Substitutions in a minibinder for a ribosomal subunit interface protein

A proline, set in a loop just ahead of a β strand, is the landmark of this site on the ribosomal subunit interface protein of Candidatus Kaiserbacteria. The binder is a helical protein of 89 residues. All structures and effects here are computed, not measured: each effect comes from comparing how modelled interfaces score.

Target: MSLPMINFKITNTEISDQLKDIAENKLSTLEKFIGDAPAICDLEFERITNHHQSGEIHRAEVNLEINGKLYRAEATADSFEKAIDDVRAELYNELQSQQGKKETLMKRGARKVKEMMRFGR

Starting binder: SLLELAEEARQAASAFVKKKSRKMLKEMKEARANGEEYKLDAKKLGKEIREEAKKVVKNPLQQALFILLAGAQMLAWYPLLKNYMARNQ

Predicted complex (target, then binder):
């Protein structure tokens, strides 16, 4: 079982080691979709503005490549912890949806083969 | 049990591949920094895999499984890392 390599990119801000650990822990929930496949993850934390400004200025973006397929999500929130959790949730849903589609296509293919074997070979 | 021996070999191979893949990416970045092309030395990699197998598992069947799994995983990791480097110019 292989965890992805996580490369951090930090833009217009400073990020504590505690936040990096939190982010790694949150992204570890995606491990079940990776297994032994090669995977690499770029995680960016960015503060959107240099001026005092209310609202959601903490941006997180993940680019996760698994077996050559690239998955991307981003979110902006009132904190980096919230932003990375939103990104993780979006990636989790996308990966789960893709796994469901793959399983459905495999079931369709298997059913088709069984039908061919029954009716004509 | 046979299942436990196989799982031990798989976990050992996964750990080796994780470590080696990180080192390979570092080497690719260093080559780029020096204006050089990274070239995979497949003979050296194969030797490292065989030597690691002997070091971490003692059963010959486990060693064969380790070599197969580590070799297959490195064949999948190398193109992923090359593509990563290409898109991060």
């Amino acid at each position: 079982m292989s965890l992805p390599m996580i490369n951090f990119k930090i833009t217009n801000t400073e990020i504590s080691d505690q936040l990096k650990d939190i982010a790694e822990n949150k992204l570890s929930t995606l491990e079940k979709f990776i297994g032994d496949a090669p995977a690499i993850c770029d995680l960016e934390f960015e503060r959107i503005t240099n001026h005092h400004q209310s609202g959601e200025i903490h941006r997180a973006e993940v680019n996760l490549e698994i077996n050559g397929k690239l998955y991307r999500a981003e979110a902006t929130a009132d904190s980096f912890e919230k932003a990375i959790d939103d990104v993780r949730a979006e990636l989790y849903n996308e990966l789960q949806s893709q796994q469901g589609k793959k399983e459905t296509l495999m079931k369709r293919g298997a059913r088709k083969v069984k039908e061919m074997m029954r009716f004509g070979r | 049990s046979l299942l436990e021996l196989a799982e031990e070999a798989r976990q050992a191979a996964s750990a080796f591949v994780k470590k080696k893949s990180r080192k390979m990416l570092k080497e690719m970045k260093e080559a780029r920094a020096n204006g050089e092309e990274y070239k995979l030395d497949a003979k050296k990699l194969g030797k490292e895999i065989r030597e690691e197998a002997k070091k971490v598992v003692k059963n010959p069947l486990q060693q064969a499984l380790f070599i197969l799994l580590a070799g297959a995983q490195m064949l999948a990791w190398y193109p992923l890392l090359k593509n990563y480097m290409a898109r991060n110019q």

The proline is target P38. Around it lie the target's loop residues M5 and D36 and its strand residues N7, A39, I40, D42 and E65. Each step makes substitutions in the binder and is compared with the baseline, the best design so far.

1. What follows from R10→M with L25→R, both in helix 1? Result: The pair is expected to reduce affinity sharply, and no reliable pose emerges. Methionine cannot keep R10's salt bridge to target D36, while arginine puts a charge where L25 rests against target M5. Either could be responsible.

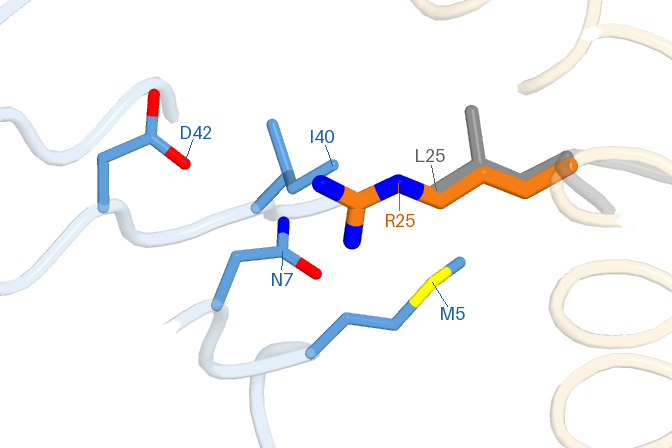
L25→R near target M5, N7 and I40, overlaid on the earlier pose, with the old side chain gray, the new one orange and target residues blue. Only one of the repeated predictions is pictured each time, with dashes for its possible hydrogen bonds; only those that persist from model to model count as bonds in the text.

2. How does S14→Q in helix 1 fare? Result: Computed binding hardly moves, and the baseline stays. Serine hydrogen-bonds to the backbone of target M1, whereas glutamine bonds to target D36. One polar contact seems to substitute for the other.

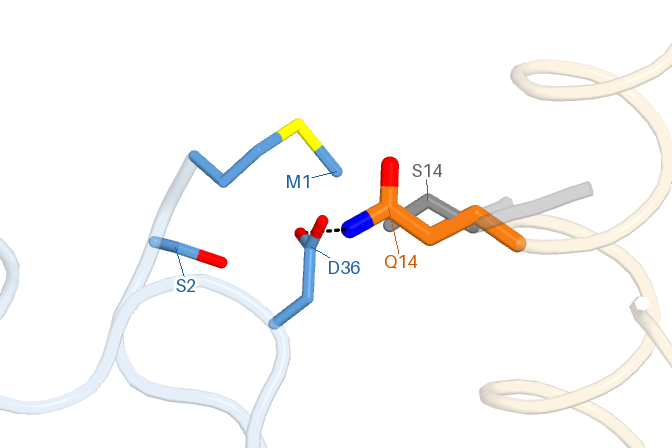
S14→Q with target M1, S2 and D36.

3. What does W77→T do in helix 3? Result: It is predicted to destabilize the complex severely. Tryptophan covers target M5, P38 and A39; with threonine, the binder cannot be placed with confidence. The small side chain probably leaves this nonpolar patch uncovered.

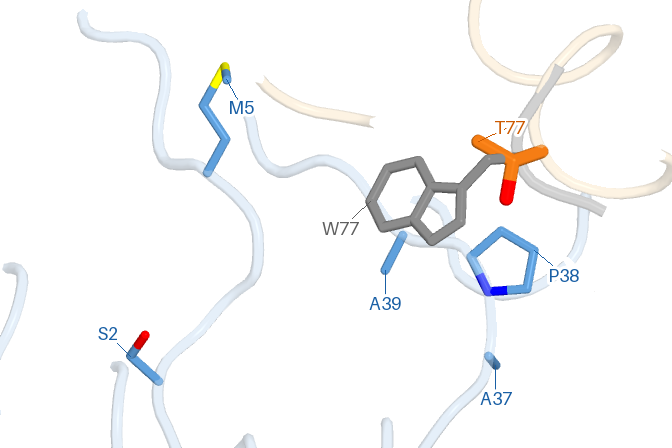
W77→T with target M5, P38 and A39.

4. And A76→M, one residue earlier? Result: The design is about equal by the score and is not adopted. Alanine and methionine both touch only target P38, so the extra length finds no new partner.

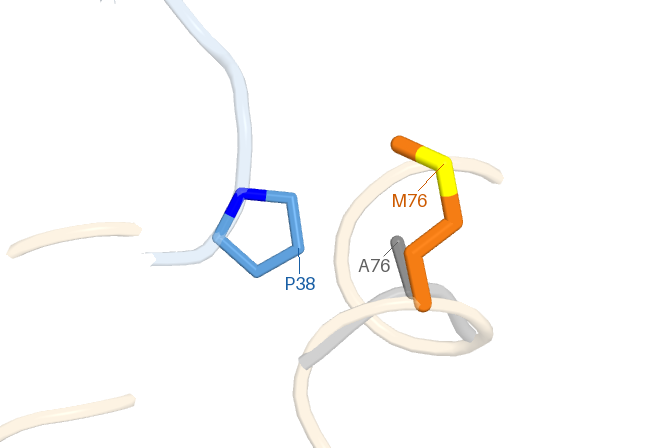
A76→M beside target P38.

5. What comes of R10→E in helix 1 with A76→T in helix 3? Result: The variant is less likely to bind, by the model, and its pose is uncertain. Glutamate may repel target D36, which arginine attracts. Threonine, bringing a polar branch beside target P38, could also contribute.

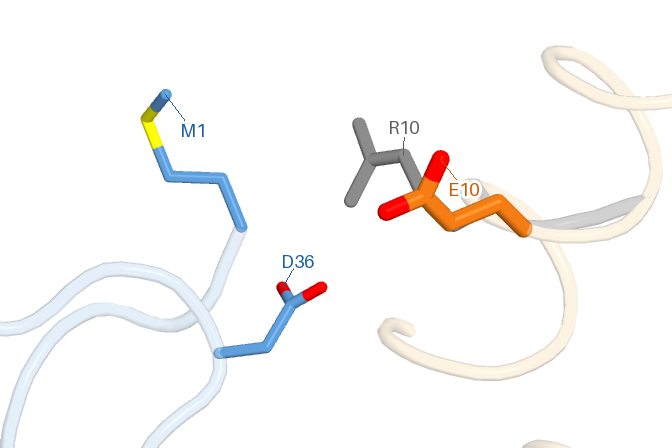
R10→E near target M1 and D36, overlaid on the earlier pose.

6. How does L81→D in helix 3 compare? Result: Computed binding goes down steeply, with no dependable pose. Leucine only grazes target M5 and I40, so lost contact explains little. Aspartate may be costly to bury near these nonpolar residues, or may unsettle the helix.

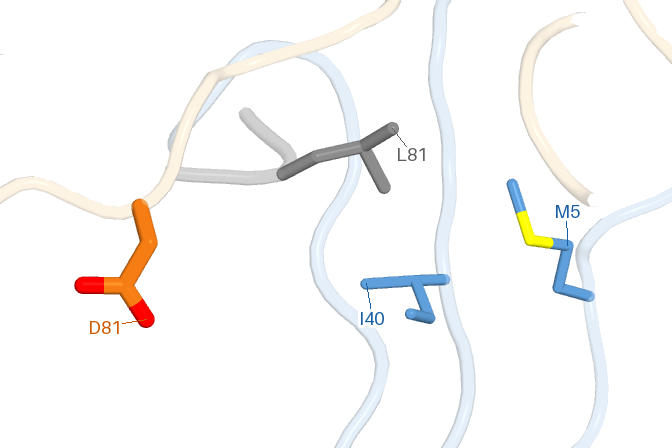
L81→D near target M5 and I40, overlaid on the earlier pose.

7. What happens with R10→K in helix 1 and R87→S in helix 3? Result: The design is far inferior by the score and has no convincing placement. The arginines form salt bridges with target D36 and E65, respectively. Lysine keeps the charge with less reach and serine drops it, but their effects cannot be separated.

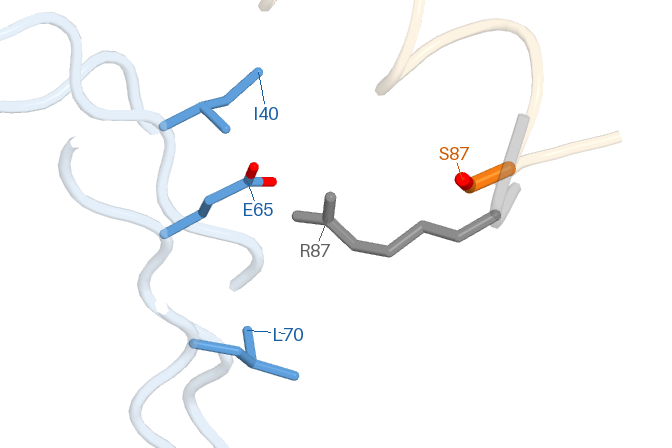
R87→S with target I40, E65 and L70.

8. What is the effect of L25→Y in helix 1? Result: It is expected to enhance affinity and becomes part of the baseline. Leucine meets only target M5. Tyrosine keeps that contact, extends to target N7 and I40, and hydrogen-bonds to N7. A ring with a polar tip appears to suit this mixed surface.

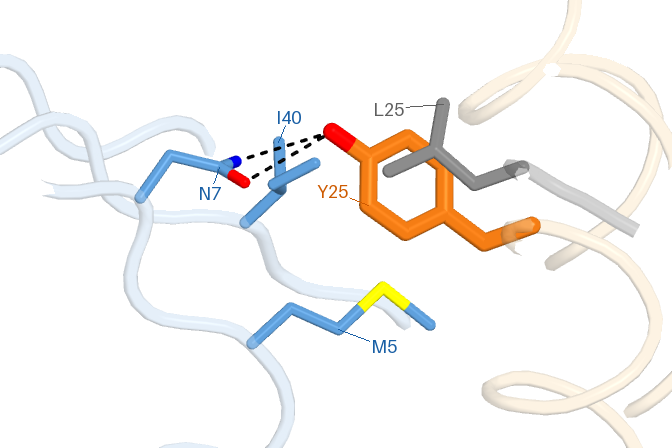
L25→Y with target M5, N7 and I40.

9. How does V57→L, in a loop, fare alongside W77→T? Result: The variant is much less likely to bind, by the model, and its position is unresolved. V57 has no lasting target contact. Removing tryptophan from target M5, P38 and A39 is the likely cause, since W77→T alone behaves similarly in step 3.

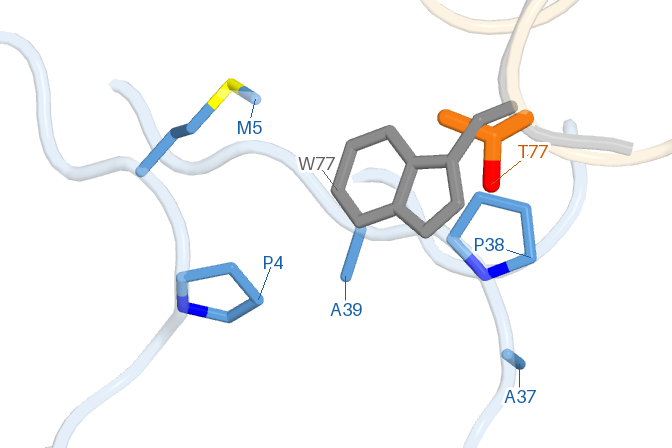
W77→T near target M5, P38 and A39, overlaid on the earlier pose.

10. What about S14→P in helix 1 with A76→S in helix 3? Result: Computed binding goes down. In this baseline S14 hydrogen-bonds to target D36, which proline merely touches; serine at 76 still meets target P38. Binder R10 and Q73 also lose their salt bridge and packing, respectively, with D36. Proline may distort the helix, though neither substitution is tested alone.

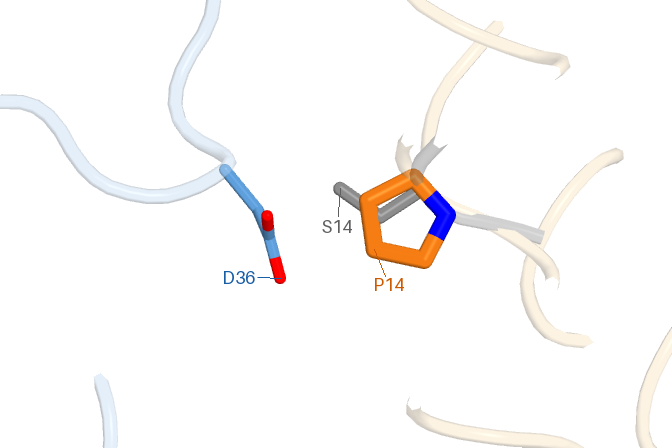
S14→P beside target D36, with the old binder overlaid on the new pose.

11. What do Y25→F in helix 1 and L80→A in helix 3 bring? Result: They are predicted to destabilize the complex. Phenylalanine still touches target M5 and N7 but loses I40 and the hydrogen bond. Alanine keeps target P38 but falls short of I40 and E65. Both losses plausibly matter.

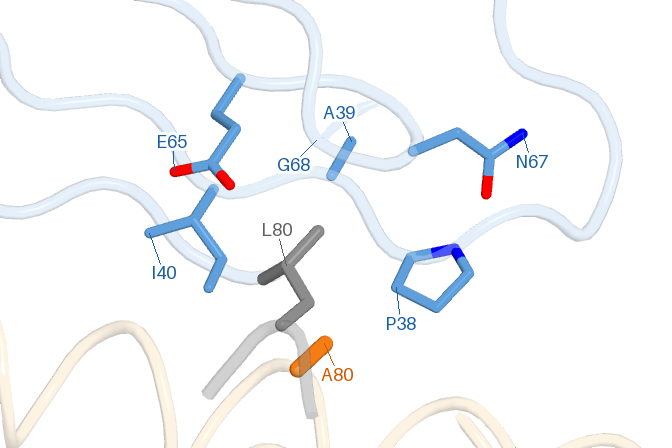
L80→A with target P38, I40 and E65.

12. How do W77→K and L81→I, both in helix 3, perform? Result: A large drop in affinity is expected, and no trustworthy pose remains. Lysine offers a flexible, charged chain where tryptophan covers target M5, P38 and A39. That fits step 3, although the differently branched isoleucine may also disturb position 81's contact with M5.

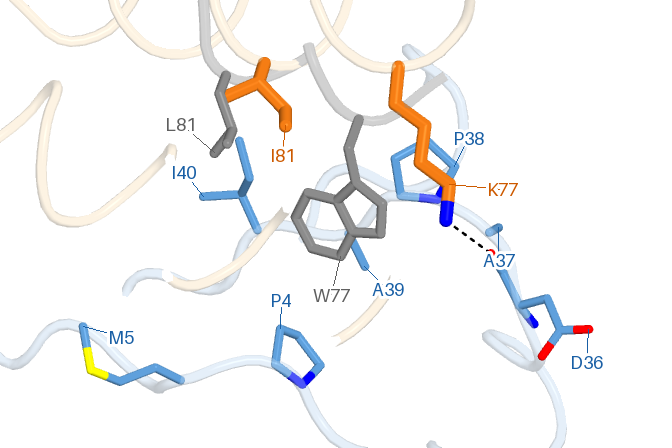
W77→K and L81→I with target M5, P38, A39 and I40.

13. What follows from R10→K together with Y84→M in helix 3? Result: Computed binding falls a long way, leaving the arrangement uncertain. Y84 lies against target I40 and D42 and hydrogen-bonds to N7 and D42, bonds that methionine is ill-equipped to make. Lysine may also weaken the bridge to target D36, so the cause remains open.

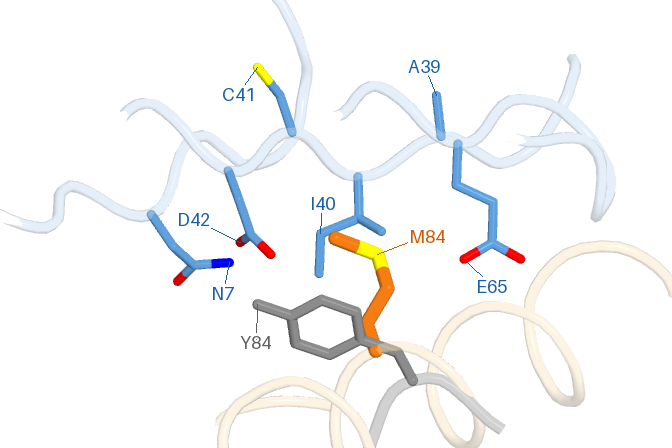
Y84→M near target N7, I40 and D42, overlaid on the earlier pose.

14. What does R22→Y with Y25→L do in helix 1? Result: The design is inferior by the score. Y22 keeps arginine's contact with target M5, adds P4 and bonds to the backbone of M5 and A39; binder K18 gains a bond to the target S2 backbone. But L25 only brushes target N7 and I40, with no hydrogen bond, while binder W77 loses target M5 and binder Q73 loses target D36. These losses apparently outweigh the gains.

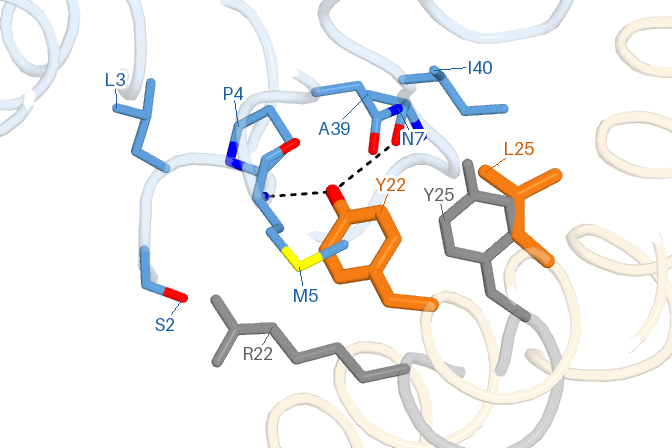
R22→Y and Y25→L with target P4, M5, N7, A39 and I40.

15. How do E27→A in helix 1 and L80→F in helix 3 compare? Result: The pair is predicted to stabilize the complex, and both join the baseline. Phenylalanine keeps leucine's contacts with target P38, I40 and E65 and adds A39 and N67. Position 27 makes no persistent contact either way, so the broader ring is the likelier cause, though it is not isolated.

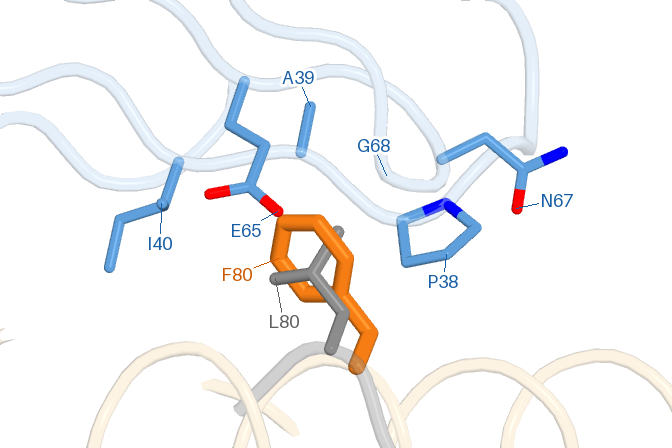
L80→F with target P38, A39, I40, E65 and N67.

16. What does the loop substitution V57→L do alone? Result: Expected affinity is essentially unchanged, and the baseline stands. Neither side chain engages the target steadily, which supports attributing step 9 to W77→T.

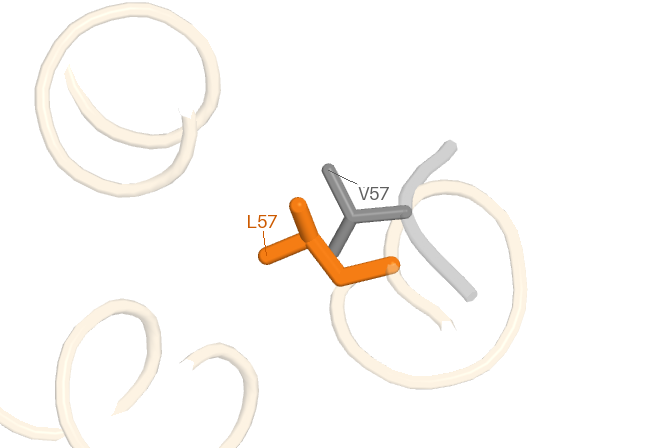
V57→L, with no target residue close enough to draw.

17. What comes of F80→I in helix 3? Result: The variant is less likely to bind, by the model. Isoleucine retains target P38, I40 and N67 but loses A39 and E65. Binder W77 gains target I40 and binder L81 gains target M5, yet helix 1 loses S14's and Y25's hydrogen bonds and R22's packing. The ring may help seat the whole binder.

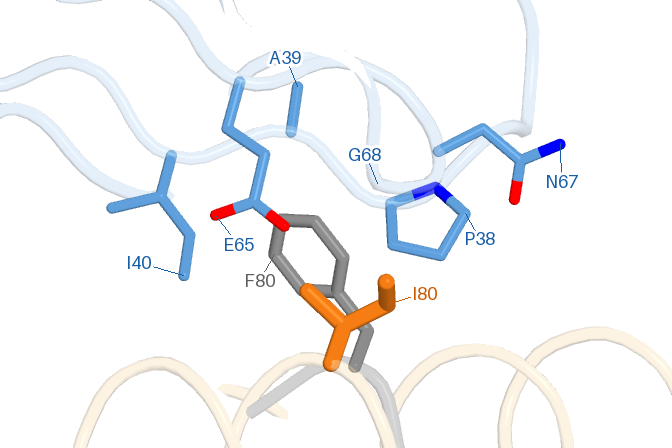
F80→I with target P38, A39, I40, E65 and N67.

18. How does Y25→W in helix 1 fare with F80→L in helix 3? Result: It is far inferior by the score. Tryptophan touches target M5, N7 and I40 but lacks tyrosine's hydrogen bond. Leucine gives up target A39 and N67, while binder L81 picks up target M5. The contacts do not fully explain so large a decline.

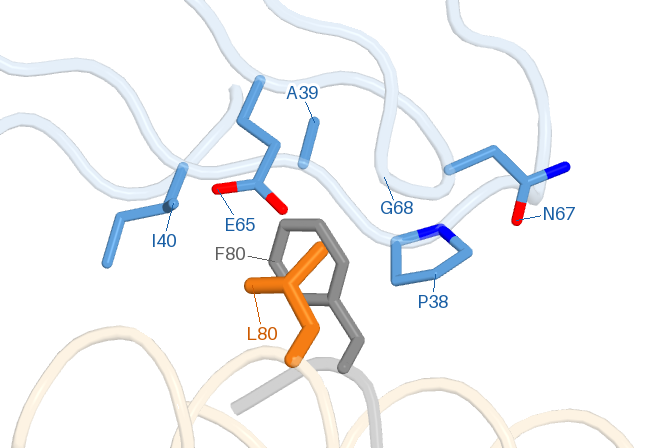
F80→L with target P38, A39, I40, E65 and N67.

The best design comes from step 15 and carries L25→Y, E27→A and L80→F. It is far superior to the start by the score, with a confidently predicted interface.

Final binder: SLLELAEEARQAASAFVKKKSRKMYKAMKEARANGEEYKLDAKKLGKEIREEAKKVVKNPLQQALFILLAGAQMLAWYPFLKNYMARNQ

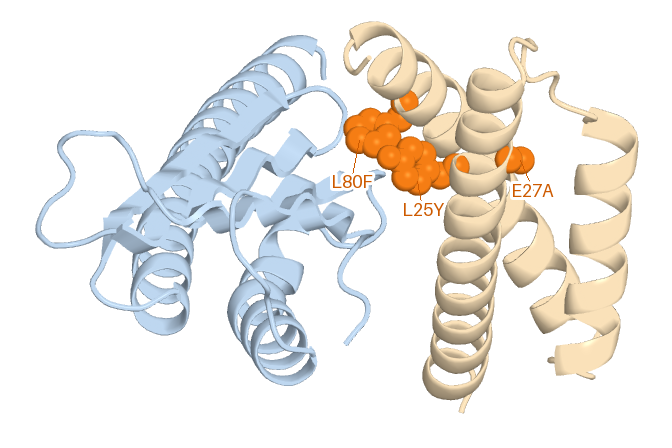
The final complex, with the target pale blue, the binder pale orange and side chains differing from the start as orange spheres.

The predictions favor a binder with an aromatic center. W77 covers target M5, P38 and A39, while F80 spreads from target P38 across I40 to E65 and N67. Tyrosines suit the places where nonpolar and polar surface meet: Y25 and Y84 both touch target I40 and hydrogen-bond to N7, and Y84 also bonds to D42.

Around that center, the favored design pairs R10 with target D36 and R87 with target E65, although neither arginine, nor Y84, is changed alone. Positions 14, 57 and 76 tolerate glutamine, leucine and methionine, respectively, without predicted gain. The predictions argue against shrinking 77 or 80, removing the hydroxyl at 25 and placing aspartate at 81. More tentatively, they disfavor lysine at 77, proline at 14 and giving up either salt bridge.